# Mutations in a minibinder against TsaE

The target was the tRNA threonylcarbamoyladenosine biosynthesis protein TsaE, from the Terrabacteria group.

Target sequence: MVKEIEINSESEMIALGKRIGCLLERNMVIALTGDLGAGKTTLTKGIGQALEVKTTINSPTFTILKIHSGTMPLYHMDVYRINPESGDDYLEEYFEKDGVAVVEWAENIAYLLPDSLLKIDIKNLGGTKRLVVLSATDPKYGKIIESVIK

Starting binder: QPRPLSKEARRAVIKAHNPPEEGETDEDVAGSMLDALALMHADGFSDEDLIREGREMLRNYAEYKAQ

Modelled complex:
């Protein structure tokens, strides 16, 4: 399944993230792609709101993995600094650690990602406008996509 | 292209940014931060990168302590 949503502001991106976050279940994995400044961390902040995360969600350059407490754990990964073939890895354990994983720059660890995931690509349309492309092959994520695009 | 962290540095950086393990003291946490920064320095990261990471590690620890 592949669906698109046009987002026109930062607040709309946060709202989209919150709608997604309200539907997430343990051990779900969200793979985020898009250029620097596209809104990956903004979407993740919305997910964090839905999960009642109280700690700061920001765009870490070198943090790699930040573990947030909420209604369930949020494993926020930013793998911008990891080469696609150098990862070993211990990051894979967080996909099955009874939380939700959100992976920014997910293409850099594609070899570690589960086959069952929600892919979100954020394309810059200029100014505050973004095209958010949601895709999944697993029906559990297909249901999430259908629920948020309405 | 972004500079890759070594495997040892990646694990140390993750530990330094996240809550301490049960039983760890403030001194243990400071040691973890120093270990991470030292490994990044050995990997050739700039002074500016090290300062930014150290500030972020401290901010994350302050948030943890405030919970």
């Amino acid at each position: 399944m592949v669906k698109e949503i046009e987002i026109n502001s930062e607040s709309e991106m946060i709202a989209l993230g919150k709608r997604i976050g309200c539907l997430l279940e343990r051990n779900m994995v969200i793979a985020l792609t898009g250029d620097l400044g596209a809104g990956k961390t903004t979407l993740t902040k919305g997910i964090g709101q839905a999960l009642e995360v109280k700690t700061t969600i920001n765009s870490p350059t070198f943090t790699i993995l930040k573990i947030h407490s909420g209604t369930m754990p949020l494993y926020h990964m930013d793998v911008y600094r990891i080469n696609p073939e150098s990862g070993d890895d211990y990051l894979e354990e967080y996909f099955e650690k009874d939380g939700v994983a959100v992976v920014e720059w997910a293409e850099n660890i594609a070899y570690l990602l589960p086959d069952s995931l929600l892919k979100i690509d954020i394309k810059n349309l200029g100014g505050t406008k973004r095209l958010v492309v949601l895709s999944a092959t697993d029906p559990k994520y297909g249901k999430i996509i259908e629920s948020v695009i309405k | 292209q972004p500079r890759p962290l070594s495997k040892e540095a990646r694990r140390a950086v993750i530990k330094a940014h996240n809550p301490p393990e049960e039983g760890e003291t403030d001194e243990d946490v400071a040691g973890s931060m120093l270990d991470a920064l030292a490994l990044m320095h050995a990997d050739g990261f700039s002074d500016e990168d090290l300062i930014r990471e150290g500030r972020e590690m401290l901010r994350n620890y302050a948030e943890y302590k405030a919970q």

Binding was never measured, and every structure and outcome here is a computed prediction.

## Round 1: N60→D

Grafting N60→D onto the starting binder improved its predicted grip. In helix 3, N60 had rested against target K66. Aspartate kept that contact and added a salt bridge, so the gain probably came from placing a negative charge beside the lysine. This variant became the working design.

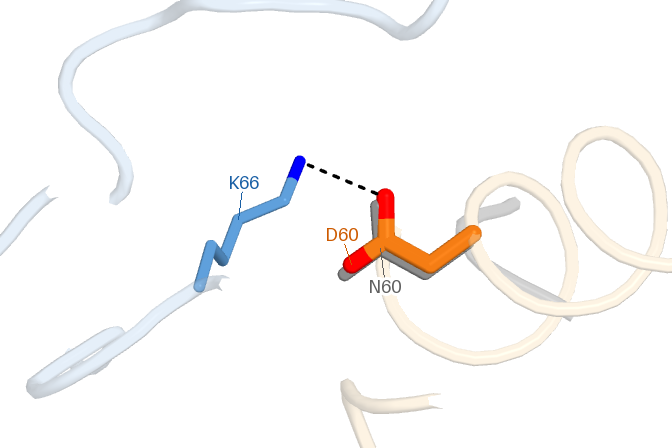
N60→D beside target K66, with the old side chain gray, the new one orange and the target's residues blue. The close-ups each come from a single predicted structure, whose polar contacts are dashed; a bond that most other predictions lack is treated as absent in the text.

## Round 2: P2→R + I14→D + R59→E

The predicted affinity of P2→R + I14→D + R59→E came out far behind the working design's. R2 lost proline's contact with target R81, D14 brought a charge against target I64, L65 and Y90, and E59 let go of target T56. The salt bridge from binder D60 also disappeared. No single mutation could be blamed.

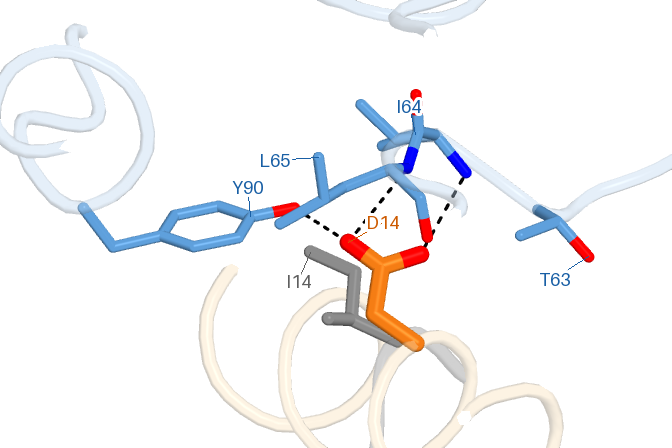
I14→D among target T63, I64, L65 and Y90.

## Round 3: P4→Q + R10→T + N18→V

The takeaway for P4→Q + R10→T + N18→V was that modelled binding deteriorated. Q4 added a contact with target R81, but T10 gave up arginine's salt bridge to target D88 and hydrogen bond to the S86 backbone. V18 could not reproduce asparagine's bonds to the target backbone. These polar losses plausibly outweighed the gains.

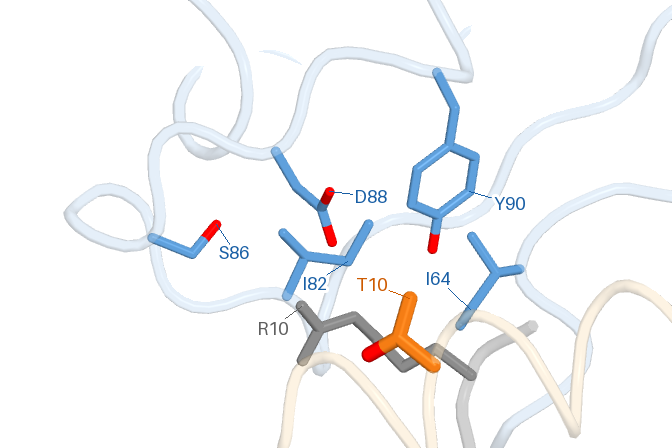
R10→T with target I64, I82, S86, D88 and Y90.

## Round 4: M33→I

With M33→I, predicted binding fell relative to the working design. Neither side chain at this helix 2 position touched the target consistently, so the contacts did not explain the result.

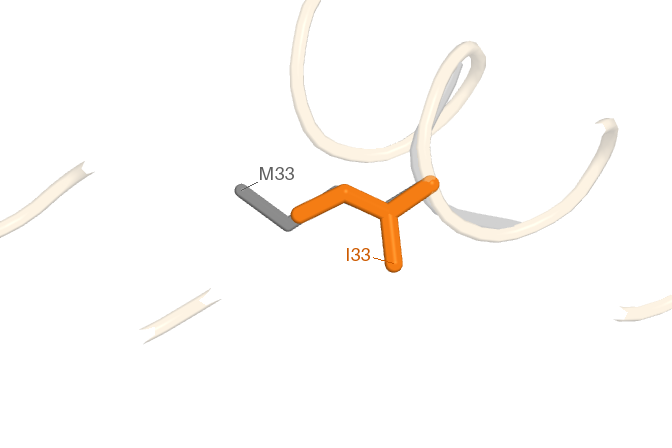
M33→I, with no target residue near enough to draw.

## Round 5: N18→F

When N18→F was modelled, it appeared to impair binding severely, and the binder could not be placed reliably. From its loop, N18 had hydrogen-bonded to the backbone of target L65 and I67. An amide can both donate and accept such bonds, whereas a bulky phenyl ring cannot, which may explain the loss.

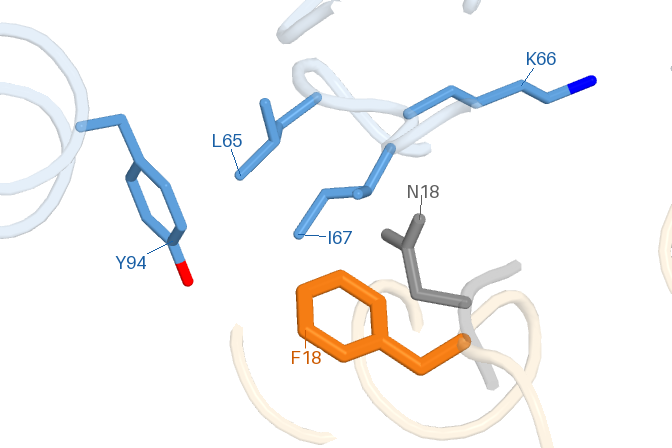
N18→F near target L65, K66, I67 and Y94.

## Round 6: P2→W + I14→F + E53→Y

Adding P2→W + I14→F + E53→Y greatly loosened the predicted grip and left the binding arrangement uncertain. P2 had lain against target Y80 and R81, I14 against target I64, L65 and Y90, and E53 against target F62. Larger aromatic rings may have crowded these sites, though their effects were not separated.

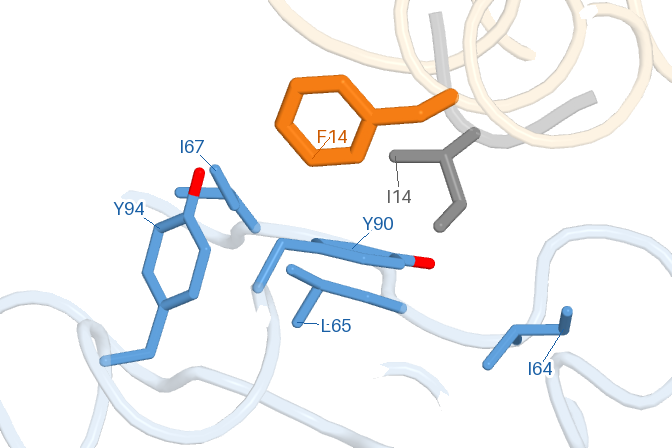
I14→F with target I64, L65, I67, Y90 and Y94.

## Round 7: K7→G + E53→G + E63→A

In computed affinity, K7→G + E53→G + E63→A trailed the working design badly, and no dependable complex emerged. K7 had only grazed the target, but E53 had contacted target F62 and E63 had hydrogen-bonded to target T56. Besides removing those interactions, the mutations put glycines into helices 1 and 3, possibly destabilizing them.

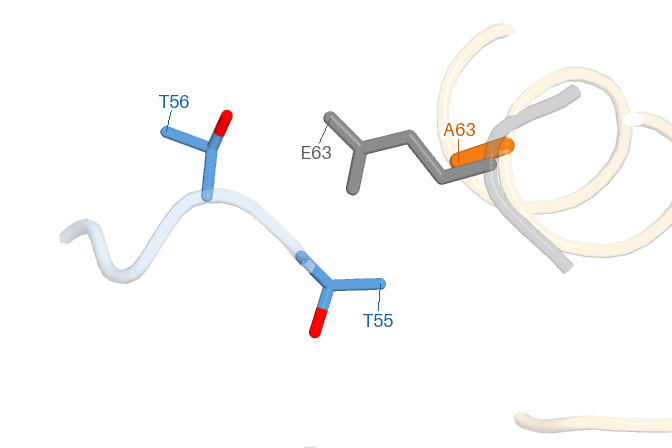
E63→A beside target T55 and T56.

## Round 8: I14→D

For I14→D alone, the prediction was that binding deteriorated. In helix 1, aspartate formed hydrogen bonds to target Y90 and the backbone of target I64 and L65, but these apparently did not repay the cost of burying a charge. The drop was smaller than in round 2, suggesting that the other mutations there had added harm.

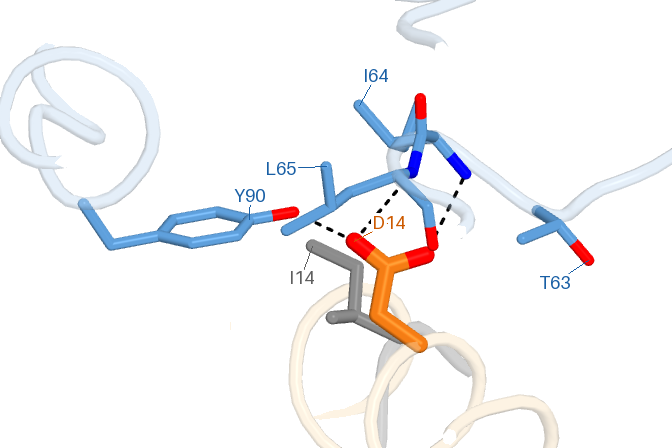
I14→D alongside target T63, I64, L65 and Y90.

## Round 9: E63→N

Relative to the working design, E63→N sharply reduced expected binding, leaving no trustworthy placement. In helix 3, E63 had lain against target T55 and T56, hydrogen-bonding to both the side chain and backbone of the latter. Asparagine is polar too, but probably lacked the necessary reach or charge.

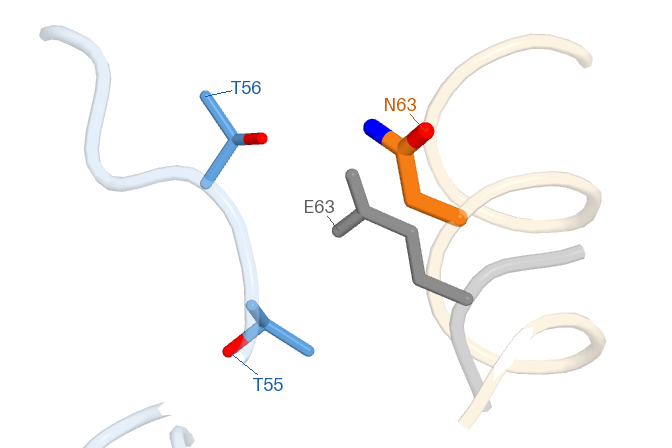
E63→N next to target T55 and T56.

## Round 10: E63→R

Modelling E63→R suggested heavily impaired binding, again without a reliable complex. Arginine is long, but its side chain donates hydrogen bonds where glutamate accepts them. Together with round 9, this suggested that target T56 favored an acceptor with glutamate's reach.

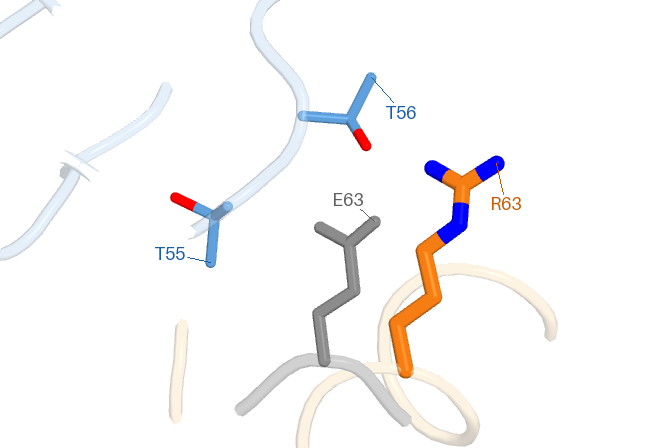
E63→R with target T55 and T56.

## Round 11: R3→P + R11→Q + F45→V

Grafting R3→P + R11→Q + F45→V onto the working design tightened its predicted grip. P3 lost a backbone hydrogen bond to target R81 and only brushed target F62. Q11 stayed against target Y90, and V45 against target F62.

Elsewhere, binder P2 gained contacts with target T61 and F62, and binder K7 bonded to the backbone of target G87. Proline may have stiffened the opening loop favorably, but no mutation was tested alone. All three were carried forward.

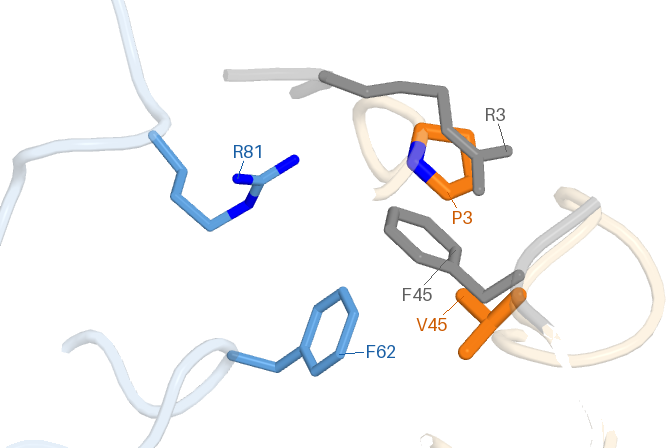
F45→V and R3→P with target F62 and R81.

## Round 12: E56→K

The modelled affinity of E56→K came out behind that of the new working design. In helix 3, E56 had hydrogen-bonded to target N58 and touched target P60; lysine bonded to the backbone of target S59 instead. Binder D60 also lost its salt bridge to target K66, so the charge reversal may have disturbed a useful neighbor.

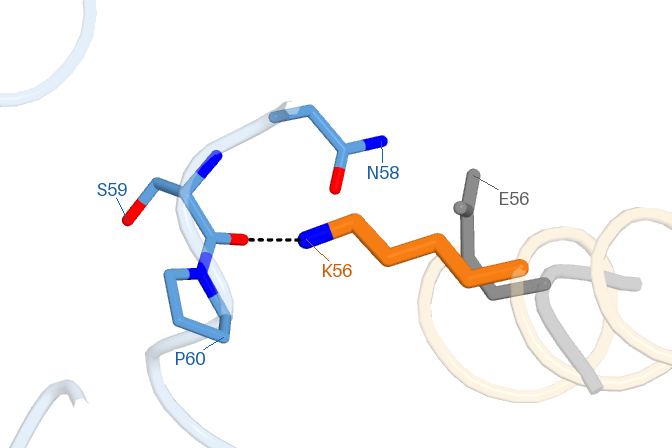
E56→K near target N58, S59 and P60.

## Round 13: L5→D

The upshot of L5→D was a steep decline in predicted binding. L5, in the opening loop, had leaned on target F62, whereas aspartate found no lasting contact, and the loop's other contacts shifted. A carboxylate was probably a poor partner for that nonpolar ring.

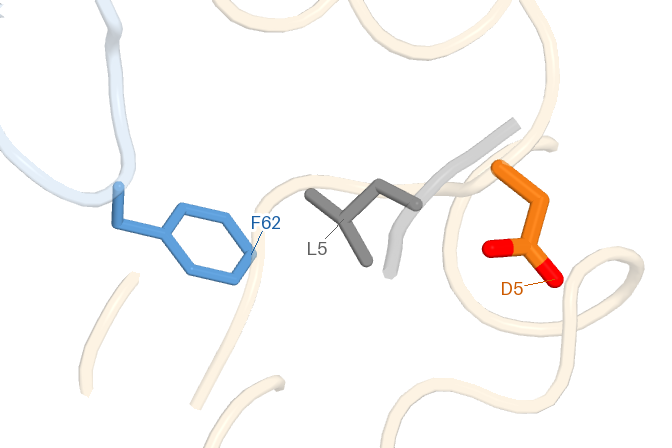
L5→D beside target F62.

## Round 14: M40→V

With M40→V, computed binding fell far below the working design's, and the binder's position became uncertain. M40 had reached from helix 2 to target F62. Valine is also hydrophobic, but it is shorter and less suited to a helix, so it may have failed to span the gap.

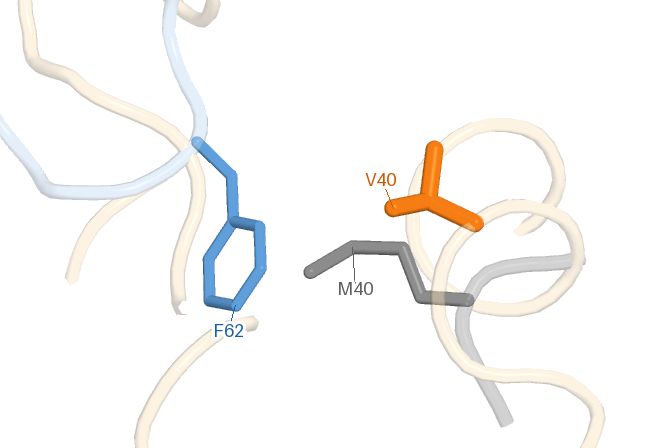
M40→V near target F62, with the variant laid onto the earlier design's pose.

## Round 15: I14→N

In the model, I14→N appeared to impair binding. Asparagine hydrogen-bonded to target Y90 and the backbone of target I64, but lost isoleucine's nonpolar contacts. Since a neutral replacement also fell short, charge was probably not the only difficulty at position 14.

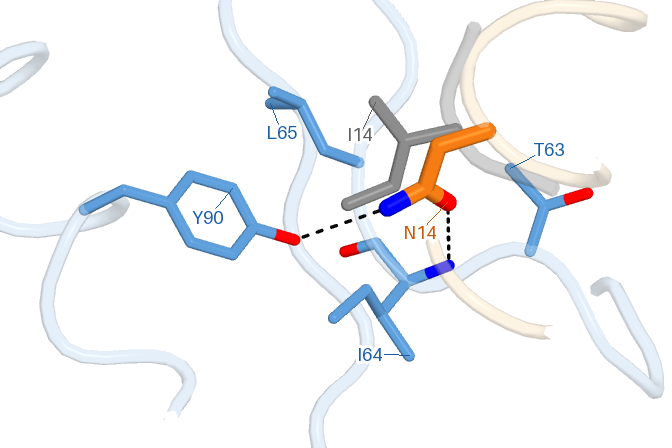
I14→N among target T63, I64, L65 and Y90.

## Round 16: E53→H

Introducing E53→H loosened the predicted grip considerably. Histidine still touched target F62 from helix 3, but glutamate's hydrogen bond to target T63 vanished, as did the one from binder H17. Binder P2 also left target T61 and F62. The cost may have come from these changes together.

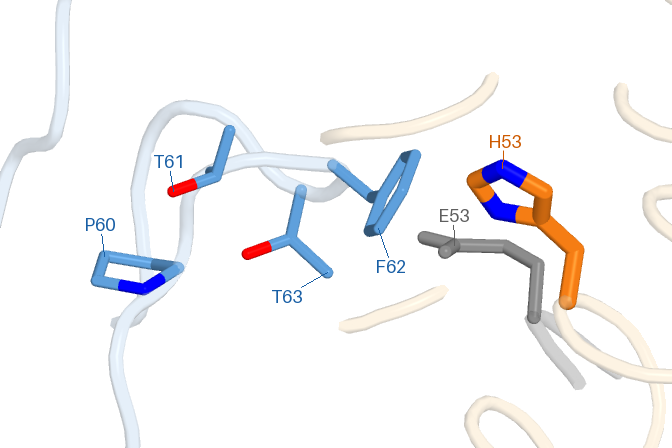
E53→H with target P60, T61, F62 and T63.

## Round 17: L5→S

Set against the working design, L5→S came out behind in expected affinity. Serine, like aspartate, failed to keep leucine's contact with target F62, and the loop's contacts rearranged. The penalty was milder than aspartate's, perhaps because serine brought no charge.

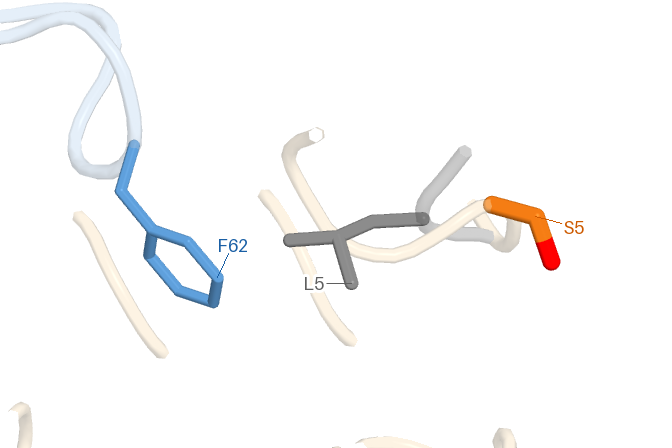
L5→S next to target F62.

## Round 18: Q11→M

The takeaway for Q11→M was that predicted binding improved. Both side chains met target Y90 from helix 1, but flexible, nonpolar methionine plausibly suited the aromatic ring better. The gain came although binder H17 and E53 lost their hydrogen bonds to target T63, so those bonds alone were unlikely to explain round 16. M11 joined the working design.

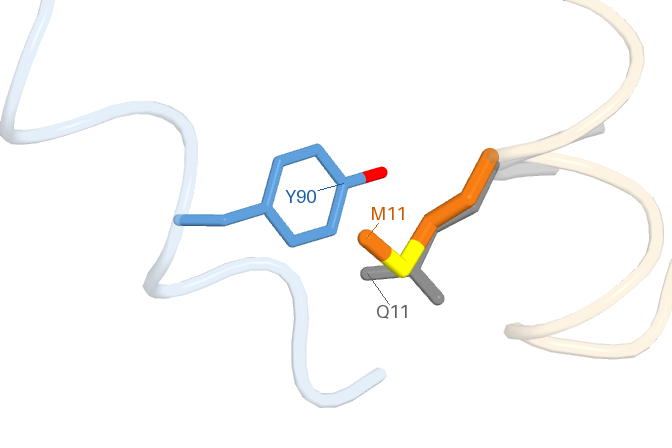
Q11→M beside target Y90.

## Round 19: I14→A

Relative to the working design, I14→A greatly weakened modelled binding. Isoleucine had nestled against target I64, L65 and Y90, while alanine only skimmed target T63, L65 and Y90. A methyl group was probably too small to fill this hydrophobic site.

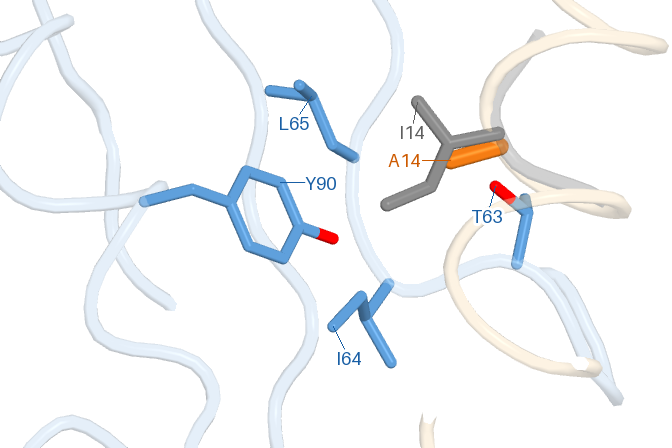
I14→A with target T63, I64, L65 and Y90.

## The resulting design: R3→P + R11→M + F45→V + N60→D

The best design overall came from round 18 and retained the changes of round 1 and, apart from Q11, round 11. Its predicted binding was far better than the starting binder's, and its interface was modelled with confidence.

Final sequence: QPPPLSKEARMAVIKAHNPPEEGETDEDVAGSMLDALALMHADGVSDEDLIREGREMLRDYAEYKAQ

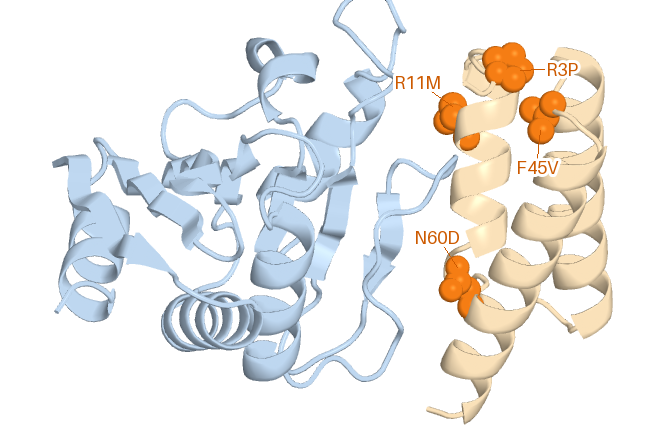
The whole final complex, with the target pale blue, the binder pale orange and the side chains that differ from the start as orange spheres.

## What TsaE wanted from a binder

The predictions favored nonpolar contact at two target patches. Target F62 was surrounded by binder P2, L5, V13, M40 and V45, along with D49 and E53; single mutations there supported leucine at 5, methionine at 40 and glutamate at 53. Target I64, L65 and Y90 suited isoleucine at binder position 14, and methionine outperformed glutamine at 11.

Around these patches, the predictions favored well-matched polar groups: binder D60 opposite target K66, binder E63 reaching target T56, and the amide of binder N18 on the target backbone. Binder R10 paired with target D88, though it was never mutated alone.

The predictions argued against polar replacements at binder positions 5 and 14, shorter side chains at 14, 40 and 63, a bulky ring at 18, histidine at 53, and charge reversal at 56 or 63. They also favored keeping binder M33 over isoleucine, even without a steady target contact.